Biochemist: The target is an Ig-like domain-containing protein from Paenibacillus.

Target sequence: MTSCNIQRNPPKPMIQAGDKRISFLQSTYCWNECADYMAPPDMLKHQQLEPAIVSPEAEISIEFTQVPSEGSIGVVNWTDDLQSENVPLDYNTMTAPGIAGIYIYSVYASWDKGSASYVFTIRVE

Starting antibody Fv, numbered sequentially along each chain: VH: QVQLQQPGAELVKPGASVKLSCKASGYFPPPFKSNWVKQRPGQGLEWIGNINVGAGQPHYNEKFKNKATLTVDTSSSTAYMQLSSLTSDDSAVYYCANSFYVKFYWGQGTLVTVSA VL: DIVMTQAAPSVPVTPGESVSISCRSSKSESLLEGDELLYWFLQRPGQSPQLLIYREDERLSGVPDRFSGSGSGTAFTLRISRVEAEDVGVYYCLQRDNNFNTFGAGTKLELK

Backbone model:
């Protein structure tokens, strides 16, 4: 007998730079069941996601369709499948890098029912 | 990168309990799972269970559900495993192994010796 | 539920030779929305295990390309070409099934 599958999908993010909505991919989550994904750089070798073009130091806001637990929103910048760094947030807002280039991020949060993460990418120019 | 730090050794008496720690360097985000693995001298690896940092729900190998209790403390970035009612069969190296996405990161292990 | 069988408890090898290490699962399983979760670990003498291969055939960054994984369904193979002294140790497969993990018993690689 399988477990009850009420609410299979974790809350999704709304990621924006000004008026521009930034696309994302589903990544590792635990929501009734757990699903693990490749590290974001490896994942993007197998799935297409167009980088969103942003200005240097643009502000990027992150909200979820369901409000996560206080303080649980985090962002990680990935330089390769082993190296990552936390991105400082002002509440739910990050600042894009000042140096031109393509940047890969995972964003994550937790709720009473579980946790989720997502991948997005930007091009600073 | 994430590094996991475990105490090197614990010497305990039969019948007692011990609480093993696994401290993550850097950050301890909700997608992490802390896995615990037993290895007796000269033996293979045995998976004990895991706990998801964000959800806080543990899952146990049936063999260990009455022996081990898994918890996490996000404020200190530390996972714990408590082993109860220790016997000589519990003498082993205990590894924590945190998974982040599909990758595993291993601690150095804690040698638990149960001796009267 | 899942039993992982590594039929050979040890494999002797001459440096420079190639070897294959086998792992068989009692059950084939994958997450509906996730990656395939078959792993290979190496534990060198006196060390903690280290990840070599994940998702049955993906090599971790920094692992030499003489290591490769293959297989599908219930039968999986780790191949080591041109074995070196540093490859000595015990190789474990692990299959992840939802929230549970199962190790094989291990295969020890010994130089002769």
């Amino acid at each position: 007998m399988t477990s009850c599958n009420i609410q299979r999908n974790p809350p999704k993010p709304m990621i924006q730079a000004g008026d521009k909505r930034i696309s994302f991919l589903q990544s590792t989550y635990c929501w009734n069941e757990c699903a693990d994904y490749m590290a974001p750089p490896d994942m993007l070798k197998h799935q297409q996601l167009e980088p969103a073009i942003v200005s240097p130091e643009a502000e990027i806001s992150i909200e979820f369709t369901q409000v996560p637990s206080e303080g649980s929103i985090g962002v990680v910048n990935w330089t390769d499948d082993l190296q990552s760094e936390n991105v400082p947030l002002d509440y739910n807002t990050m600042t894009a890098p000042g140096i031109a280039g393509i940047y890969i991020y995972s964003v994550y949060a937790s709720w009473d029912k579980g946790s989720a993460s997502y991948v997005f990418t930007i091009r600073v120019e | 990168q994430v590094q996991l730090q475990q105490p090197g050794a614990e010497l305990v008496k039969p019948g007692a309990s011990v609480k093993l720690s696994c401290k993550a360097s850097g950050y301890f985000p909700p997608p992490f799972k802390s896995n615990w693995v037993k290895q007796r001298p000269g033996q293979g690896l045995e998976w004990i269970g895991n706990i998801n940092v964000g959800a806080g729900q543990p899952h146990y190998n049936e063999k260990f559900k009455n022996k081990a209790t898994l918890t996490v403390d996000t404020s200190s970035s530390t996972a714990y495993m408590q082993l109860s009612s220790l016997t000589s069969d519990d003498s082993a190296v205990y590894y924590c192994a945190n998974s982040f996405y599909v990758k595993f990161y291993w601690g150095q292990g804690t040698l638990v010796t149960v001796s009267a | 539920d899942i039993v992982m069988t590594q039929a050979a408890p040890s494999v002797p090898v001459t440096p420079g030779e190639s070897v294959s290490i086998s792992c068989r699962s009692s059950k084939s399983e994958s997450l509906l929305e996730g990656d395939e979760l078959l792993y290979w670990f190496l534990q060198r003498p006196g060390q903690s295990p280290q990840l070599l291969i994940y998702r049955e055939d993906e090599r971790l960054s920094g692992v030499p390309d003489r290591f490769s994984g293959s297989g599908s369904g219930t039968a999986f193979t780790l191949r080591i070409s041109r074995v070196e002294a540093e490859d000595v140790g015990v190789y474990y497969c692990l299959q992840r099934d939802n929230n549970f993990n199962t190790f094989g018993a291990g295969t020890k690689l010994e130089l002769k």

Structural biologist: All the structures and binding outcomes here are computed predictions, and none has been measured.

Biochemist: What happens with heavy-chain phenylalanine in place of Tyr101 and leucine in place of Val102?

Structural biologist: The pair is expected to help greatly, and this variant becomes the template for further substitutions. The pose shifts. Phe101 gives up tyrosine's hydrogen bond to target Ser106 but still lies against Met38, Ala39, Pro40 and Trp78. Leu102, like valine, covers target Asp36, Tyr37 and Met38, and both new residues hydrogen-bond to Asp36 through their backbones. Greasier side chains may suit this largely nonpolar patch, though neither can be credited alone.

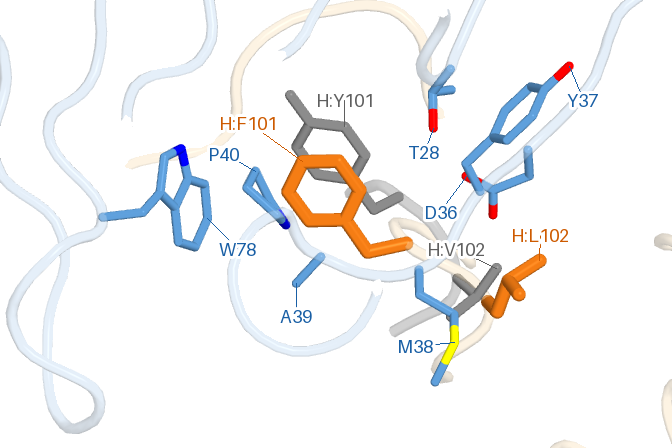
Heavy-chain Phe101 and Leu102 substitutions near target Asp36, Met38 and Trp78, with old side chains gray, new ones orange and target residues blue. Dashes in these pictures mark polar contacts in a single prediction; some don't hold up in repeat predictions, and the text doesn't count them.

Biochemist: And heavy-chain valines in place of Pro30 and Pro31, leucine in place of Phe101 and glutamine in place of Leu102?

Structural biologist: That is expected to hurt, so the template stays. Val30 loses target Tyr108, and Val31 keeps Thr28 but not Tyr29 or Cys30. Leu101 no longer reaches target Met38 or Pro40, while Gln102 retains leucine's contacts. Thinner packing is the likely cost.

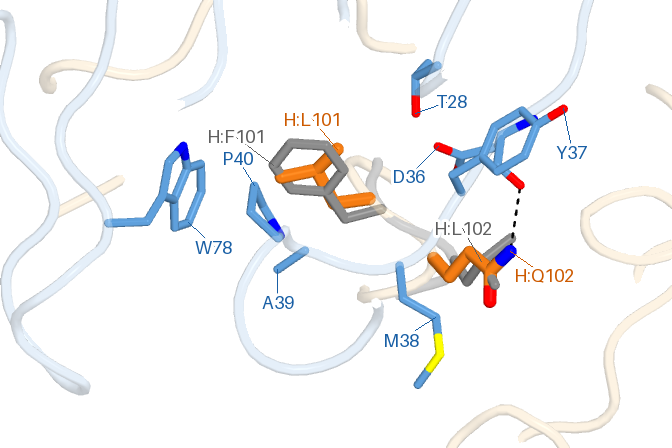
Heavy-chain Leu101 and Gln102 substitutions, with target Asp36, Met38, Pro40 and Trp78.

Biochemist: What about isoleucine in place of heavy-chain Phe100 and asparagine in place of light-chain Arg55?

Structural biologist: Predicted binding is essentially unchanged, and neither is kept. Heavy-chain residue 100 only grazes target Asp36 either way. Light-chain Asn55 loosens arginine's contact with target Met38, apparently at little cost.

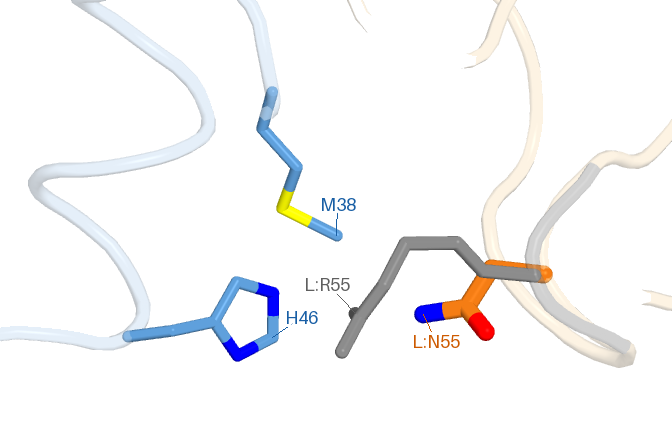
The light-chain Asn55 substitution, with target Met38 and His46.

Biochemist: Heavy-chain lysine in place of Ser99 and arginine in place of Lys103?

Structural biologist: These are expected to help, and both enter the template. Lys103 forms a salt bridge with target Asp42, whereas arginine bridges both Asp42 and Asp81 and rests on Ala39. Its broad guanidinium group plausibly spans the acids better. Lys99 brushes target Asp36, where serine has no stable contact, and light-chain Glu58 pairs with target Lys45 while nearing the like-charged Asp42.

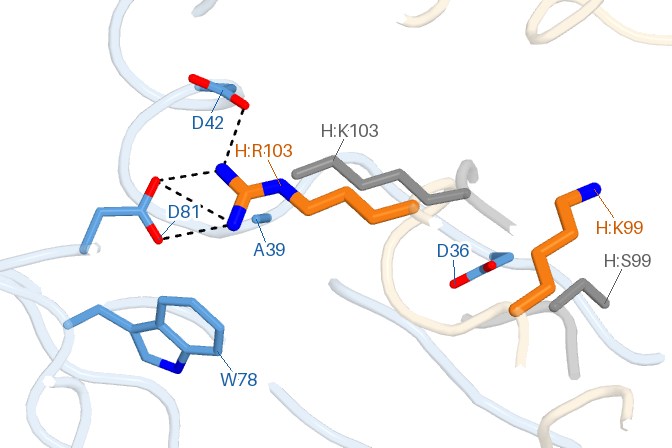
Heavy-chain Lys99 and Arg103 substitutions, with target Asp36, Asp42 and Asp81.

Biochemist: How about isoleucine in place of heavy-chain Leu102 and phenylalanine in place of light-chain Tyr54?

Structural biologist: They are expected to hurt badly, and no reliable pose emerges. In the template, Leu102 covers target Asp36 through Met38, and Tyr54 touches target Met38 and hydrogen-bonds to Asp42. Phenylalanine lacks that hydroxyl, and isoleucine branches nearer the backbone, but either explanation is conjecture.

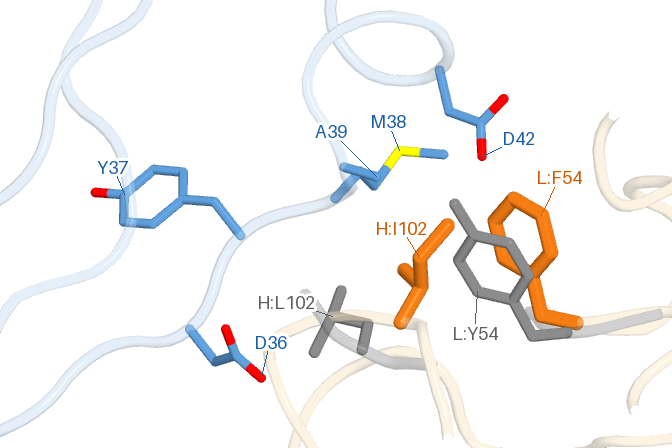
Heavy-chain Ile102 and light-chain Phe54 substitutions laid onto the template's pose, with target Asp36, Met38 and Asp42.

Biochemist: What do heavy-chain arginines in place of Tyr27 and Leu102 do?

Structural biologist: They are expected to hurt considerably. Arg27 loses tyrosine's packing against target Val76, Trp78 and Tyr108. In a shifted pose, Arg102 leaves target Asp36 through Met38 for Ala39, Asp42 and Asp81, perhaps competing with heavy-chain Arg103, which loses its contact with that alanine.

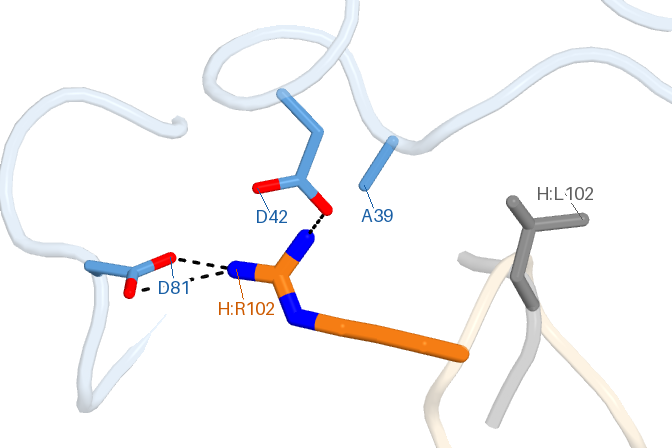
The heavy-chain Arg102 substitution near target Ala39, Asp42 and Asp81, with the template laid onto the new pose.

Biochemist: Glutamine in place of heavy-chain Arg103, with valine in place of light-chain Tyr54?

Structural biologist: This variant is expected to hurt binding severely and cannot be placed with confidence. Both original residues engage target Asp42. Glutamine cannot form arginine's salt bridges, nor valine tyrosine's hydrogen bond, so the acidic patch probably loses its partners.

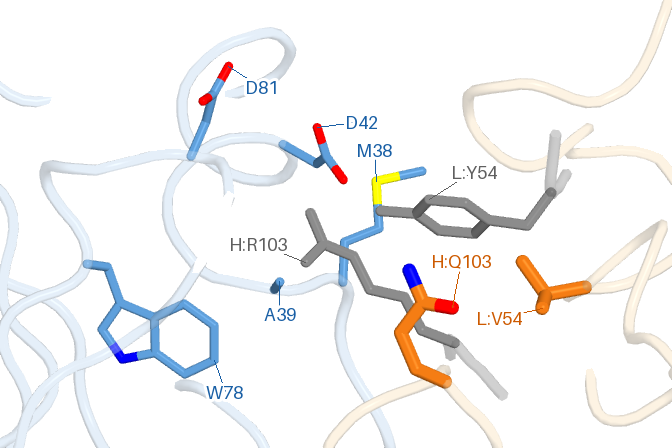
Heavy-chain Gln103 and light-chain Val54 substitutions, with target Met38, Asp42 and Asp81.

Biochemist: Take heavy-chain aspartate in place of Pro30 and leucines in place of Pro31 and Phe100, plus tyrosine in place of light-chain Asn101.

Structural biologist: Together they are expected to help, and all join the template. Asp30 hydrogen-bonds to target Ser115 through its side chain, where proline uses its backbone. Leu31 keeps target Thr28, Tyr29 and Cys30 and adds Ser115, while Leu100 trades a glancing contact with target Asp36 for packing against Thr28. Heavy-chain Phe28 also gains target Val76 and Tyr108. Broader packing may explain the gain; light-chain Tyr101 makes no lasting contact.

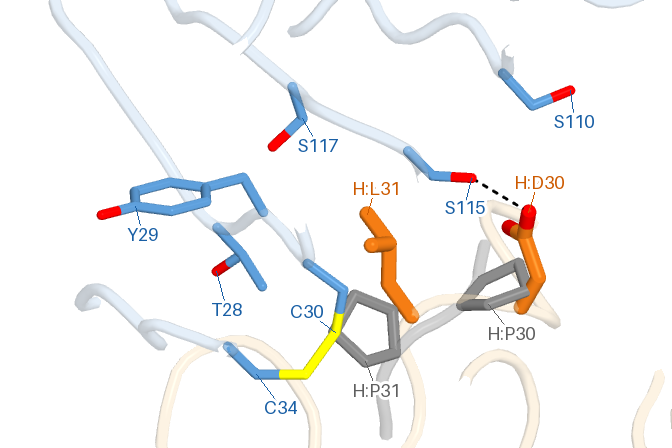
Heavy-chain Asp30 and Leu31 substitutions, with target Thr28, Tyr29, Cys30 and Ser115.

Biochemist: And heavy-chain glutamine in place of Phe28 with lysine in place of Arg103?

Structural biologist: That is expected to hurt a great deal. Gln28 abandons the ring's contacts with target Val76, Ser106 and Tyr108. Lys103 holds target Asp42 but loses Asp81 and Ala39, suggesting that charge alone does not reproduce arginine's fit.

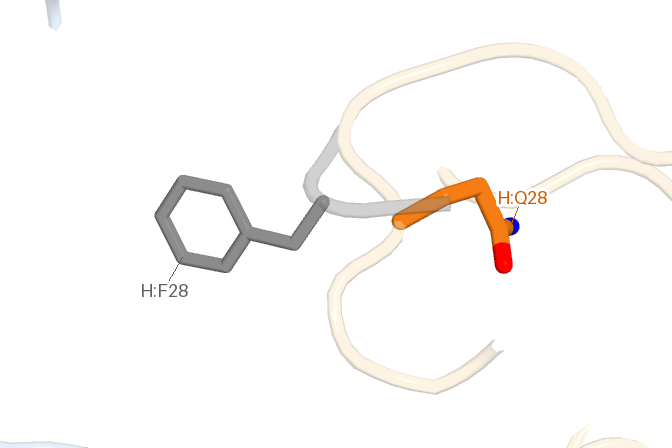
The heavy-chain Gln28 substitution, with the template laid onto the new pose.

Biochemist: What of heavy-chain tyrosine in place of Lys99, threonine in place of Leu102 and asparagine in place of Arg103, plus asparagine in place of light-chain Arg55?

Structural biologist: The combination is expected to hurt sharply. Tyr99 still meets target Asp36, but Asn103 loses the salt bridges, and Thr102 only skims target Tyr37 and Met38. Light-chain Asn55 hardly reaches target Met38, though its earlier tolerance points toward the heavy-chain losses.

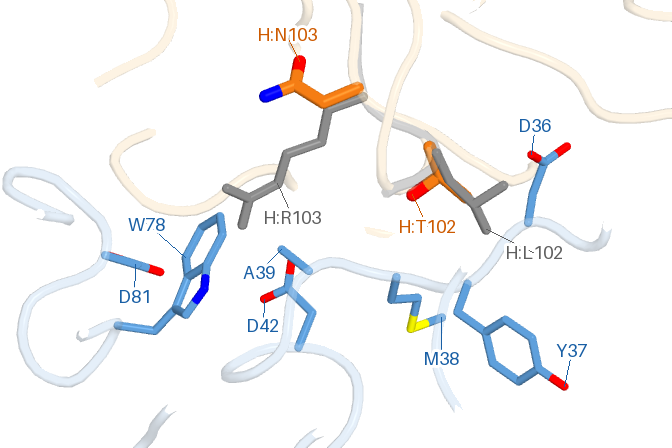
Heavy-chain Thr102 and Asn103 substitutions, with target Tyr37, Met38, Asp42 and Asp81.

Biochemist: Heavy-chain leucine in place of Gly54 and isoleucine in place of Arg103?

Structural biologist: These are expected to hurt substantially. Leu54 finds target Cys30 and Gly114, where glycine has no regular partner, but Ile103 loses target Ala39, Asp42 and Asp81. The added packing apparently cannot repay the lost salt bridges.

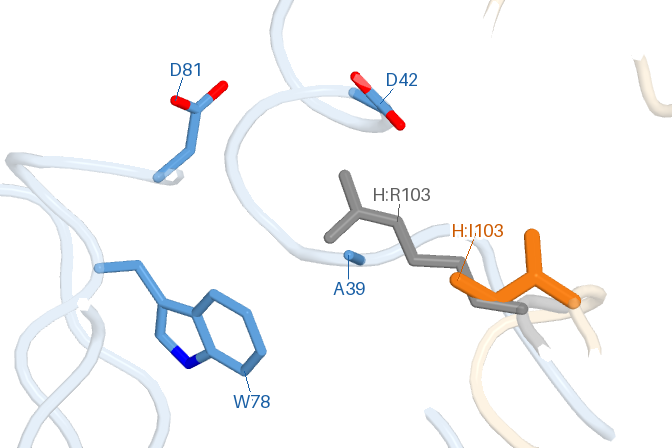
The heavy-chain Ile103 substitution, with target Ala39, Asp42 and Asp81.

Biochemist: How does heavy-chain tyrosine in place of Phe101 fare with glutamate in place of Arg103?

Structural biologist: The pair is expected to hurt greatly, leaving no dependable pose. Glutamate would probably repel arginine's partners, target Asp42 and Asp81. Tyr101 also returns a hydroxyl to a mostly nonpolar site, so the blame may be shared.

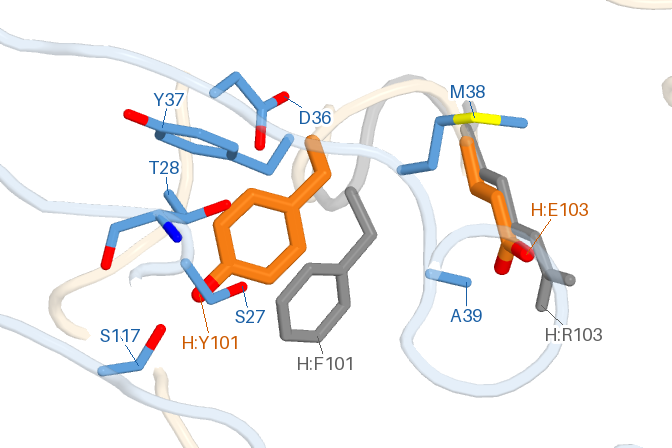
Heavy-chain Tyr101 and Glu103 substitutions laid onto the template's pose, with target Thr28, Met38 and Ala39.

Biochemist: Consider heavy-chain glutamate in place of Asp30, asparagine in place of Leu100 and phenylalanine in place of Leu102, with aspartate in place of light-chain Ser61.

Structural biologist: This set is expected to hurt badly. Glu30 loses the hydrogen bond to target Ser115, and Asn100 loses target Thr28. Phe102 keeps leucine's packing, but its backbone bond moves from target Asp36 to Tyr37. Light-chain Asp61 leaves target Asp81 and Leu82 to pair with Lys45, close to Asp42, which may repel it.

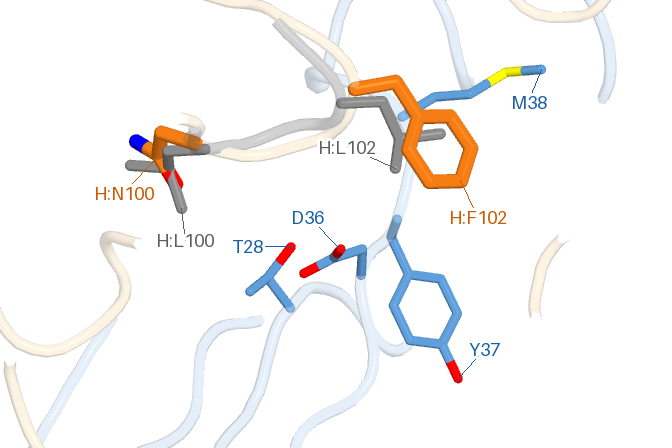
Heavy-chain Asn100 and Phe102 substitutions, with target Thr28, Asp36, Tyr37 and Met38.

Biochemist: Heavy-chain threonine in place of Phe101 and tryptophan in place of Arg103?

Structural biologist: They are expected to hurt severely, and the pose is too uncertain to read. Presumably threonine is too small to span target Thr28, Pro40 and Trp78 as phenylalanine does, while tryptophan offers no charge to Asp42 and Asp81.

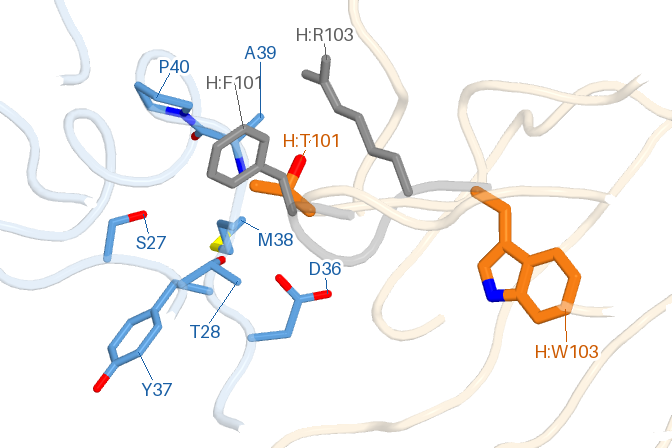
Heavy-chain Thr101 and Trp103 substitutions laid onto the template's pose, with target Thr28, Met38 and Pro40.

Biochemist: What about heavy-chain aspartate in place of Tyr27 and histidine in place of Phe101?

Structural biologist: Those are expected to hurt considerably. The pose shifts, and Asp27 touches target Asn86 instead of Val76, Trp78 and Ser84. His101 hydrogen-bonds to target Thr28 but loses Pro40 and the backbone bonds to Asp36 and Ala39. More polar residues seem poor replacements for these rings.

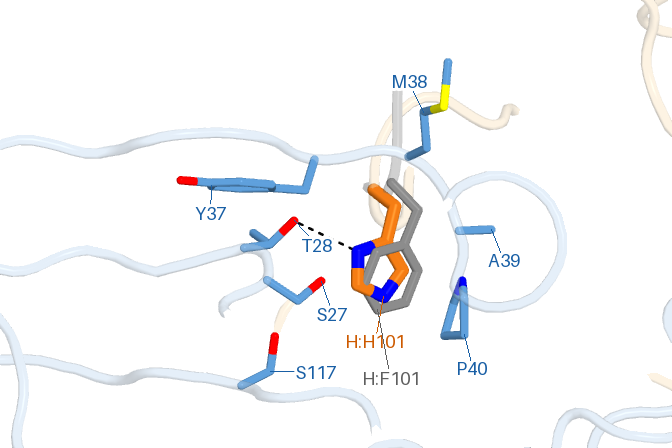
The heavy-chain His101 substitution, with target Thr28, Met38, Ala39 and Pro40.

Biochemist: And heavy-chain glutamate in place of Lys99, phenylalanine in place of Leu100 and valine in place of Leu102, with methionine in place of light-chain Tyr54?

Structural biologist: This is expected to hurt. Glu99 puts a negative charge beside target Asp36, where lysine offers a positive one. Phe100 loses target Thr28, Val102 stops packing against target Asp36, and Met54 lacks the hydrogen bond to target Asp42. Any of these could contribute.

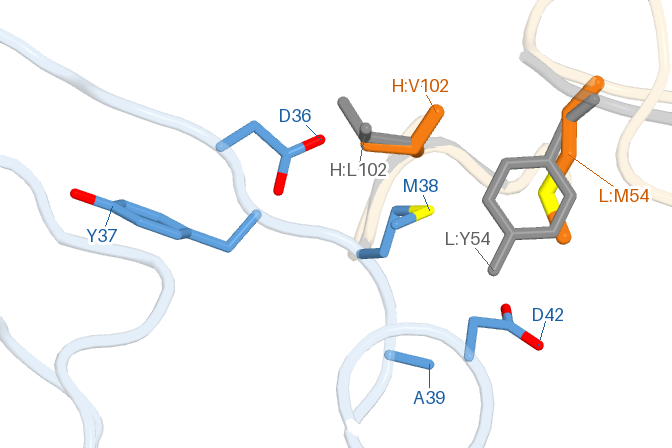
Heavy-chain Val102 and light-chain Met54 substitutions, with target Asp36, Met38 and Asp42.

Biochemist: Which design comes out best overall?

Structural biologist: The template carrying heavy-chain Asp30, Leu31, Lys99, Leu100, Phe101, Leu102 and Arg103, with light-chain Tyr101. It is predicted to bind far better than the start, with a confidently modelled interface.

Its sequence: VH: QVQLQQPGAELVKPGASVKLSCKASGYFPDLFKSNWVKQRPGQGLEWIGNINVGAGQPHYNEKFKNKATLTVDTSSSTAYMQLSSLTSDDSAVYYCANKLFLRFYWGQGTLVTVSA VL: DIVMTQAAPSVPVTPGESVSISCRSSKSESLLEGDELLYWFLQRPGQSPQLLIYREDERLSGVPDRFSGSGSGTAFTLRISRVEAEDVGVYYCLQRDNNFYTFGAGTKLELK

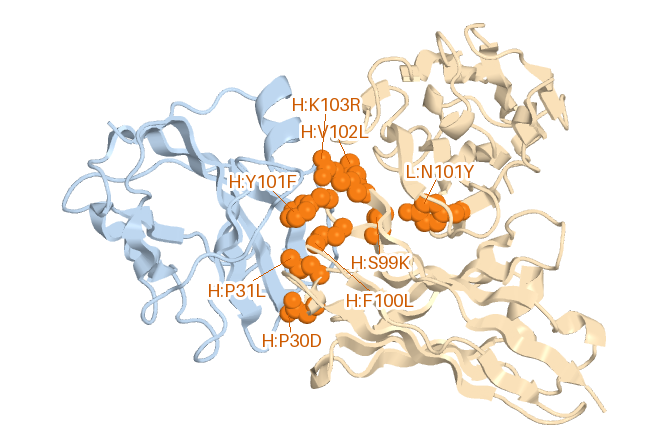
The whole final complex, target pale blue and binder pale orange, with side chains that differ from the start as orange spheres.

Biochemist: So what does this target want from a binder?

Structural biologist: The substitutions always come in groups, so individual roles are inferred. The predictions favor a hydrophobic center, with heavy-chain Phe101 and Leu102 covering target Asp36 through Pro40 and Trp78 while their backbones supply hydrogen bonds. Beside it, they favor heavy-chain Arg103 spanning target Asp42 and Asp81, supported by the hydroxyls of light-chain Tyr54 and Ser61.

They also favor aromatic rings at heavy-chain 27 and 28 against the surface around target Val76, leucines at heavy-chain 31 and 100 near target Thr28, and a short hydrogen-bonding side chain at heavy-chain 30 for target Ser115. They disfavor replacing heavy-chain Arg103, making the hydrophobic positions polar or charged, and adding acids beside target Asp36 or Asp42.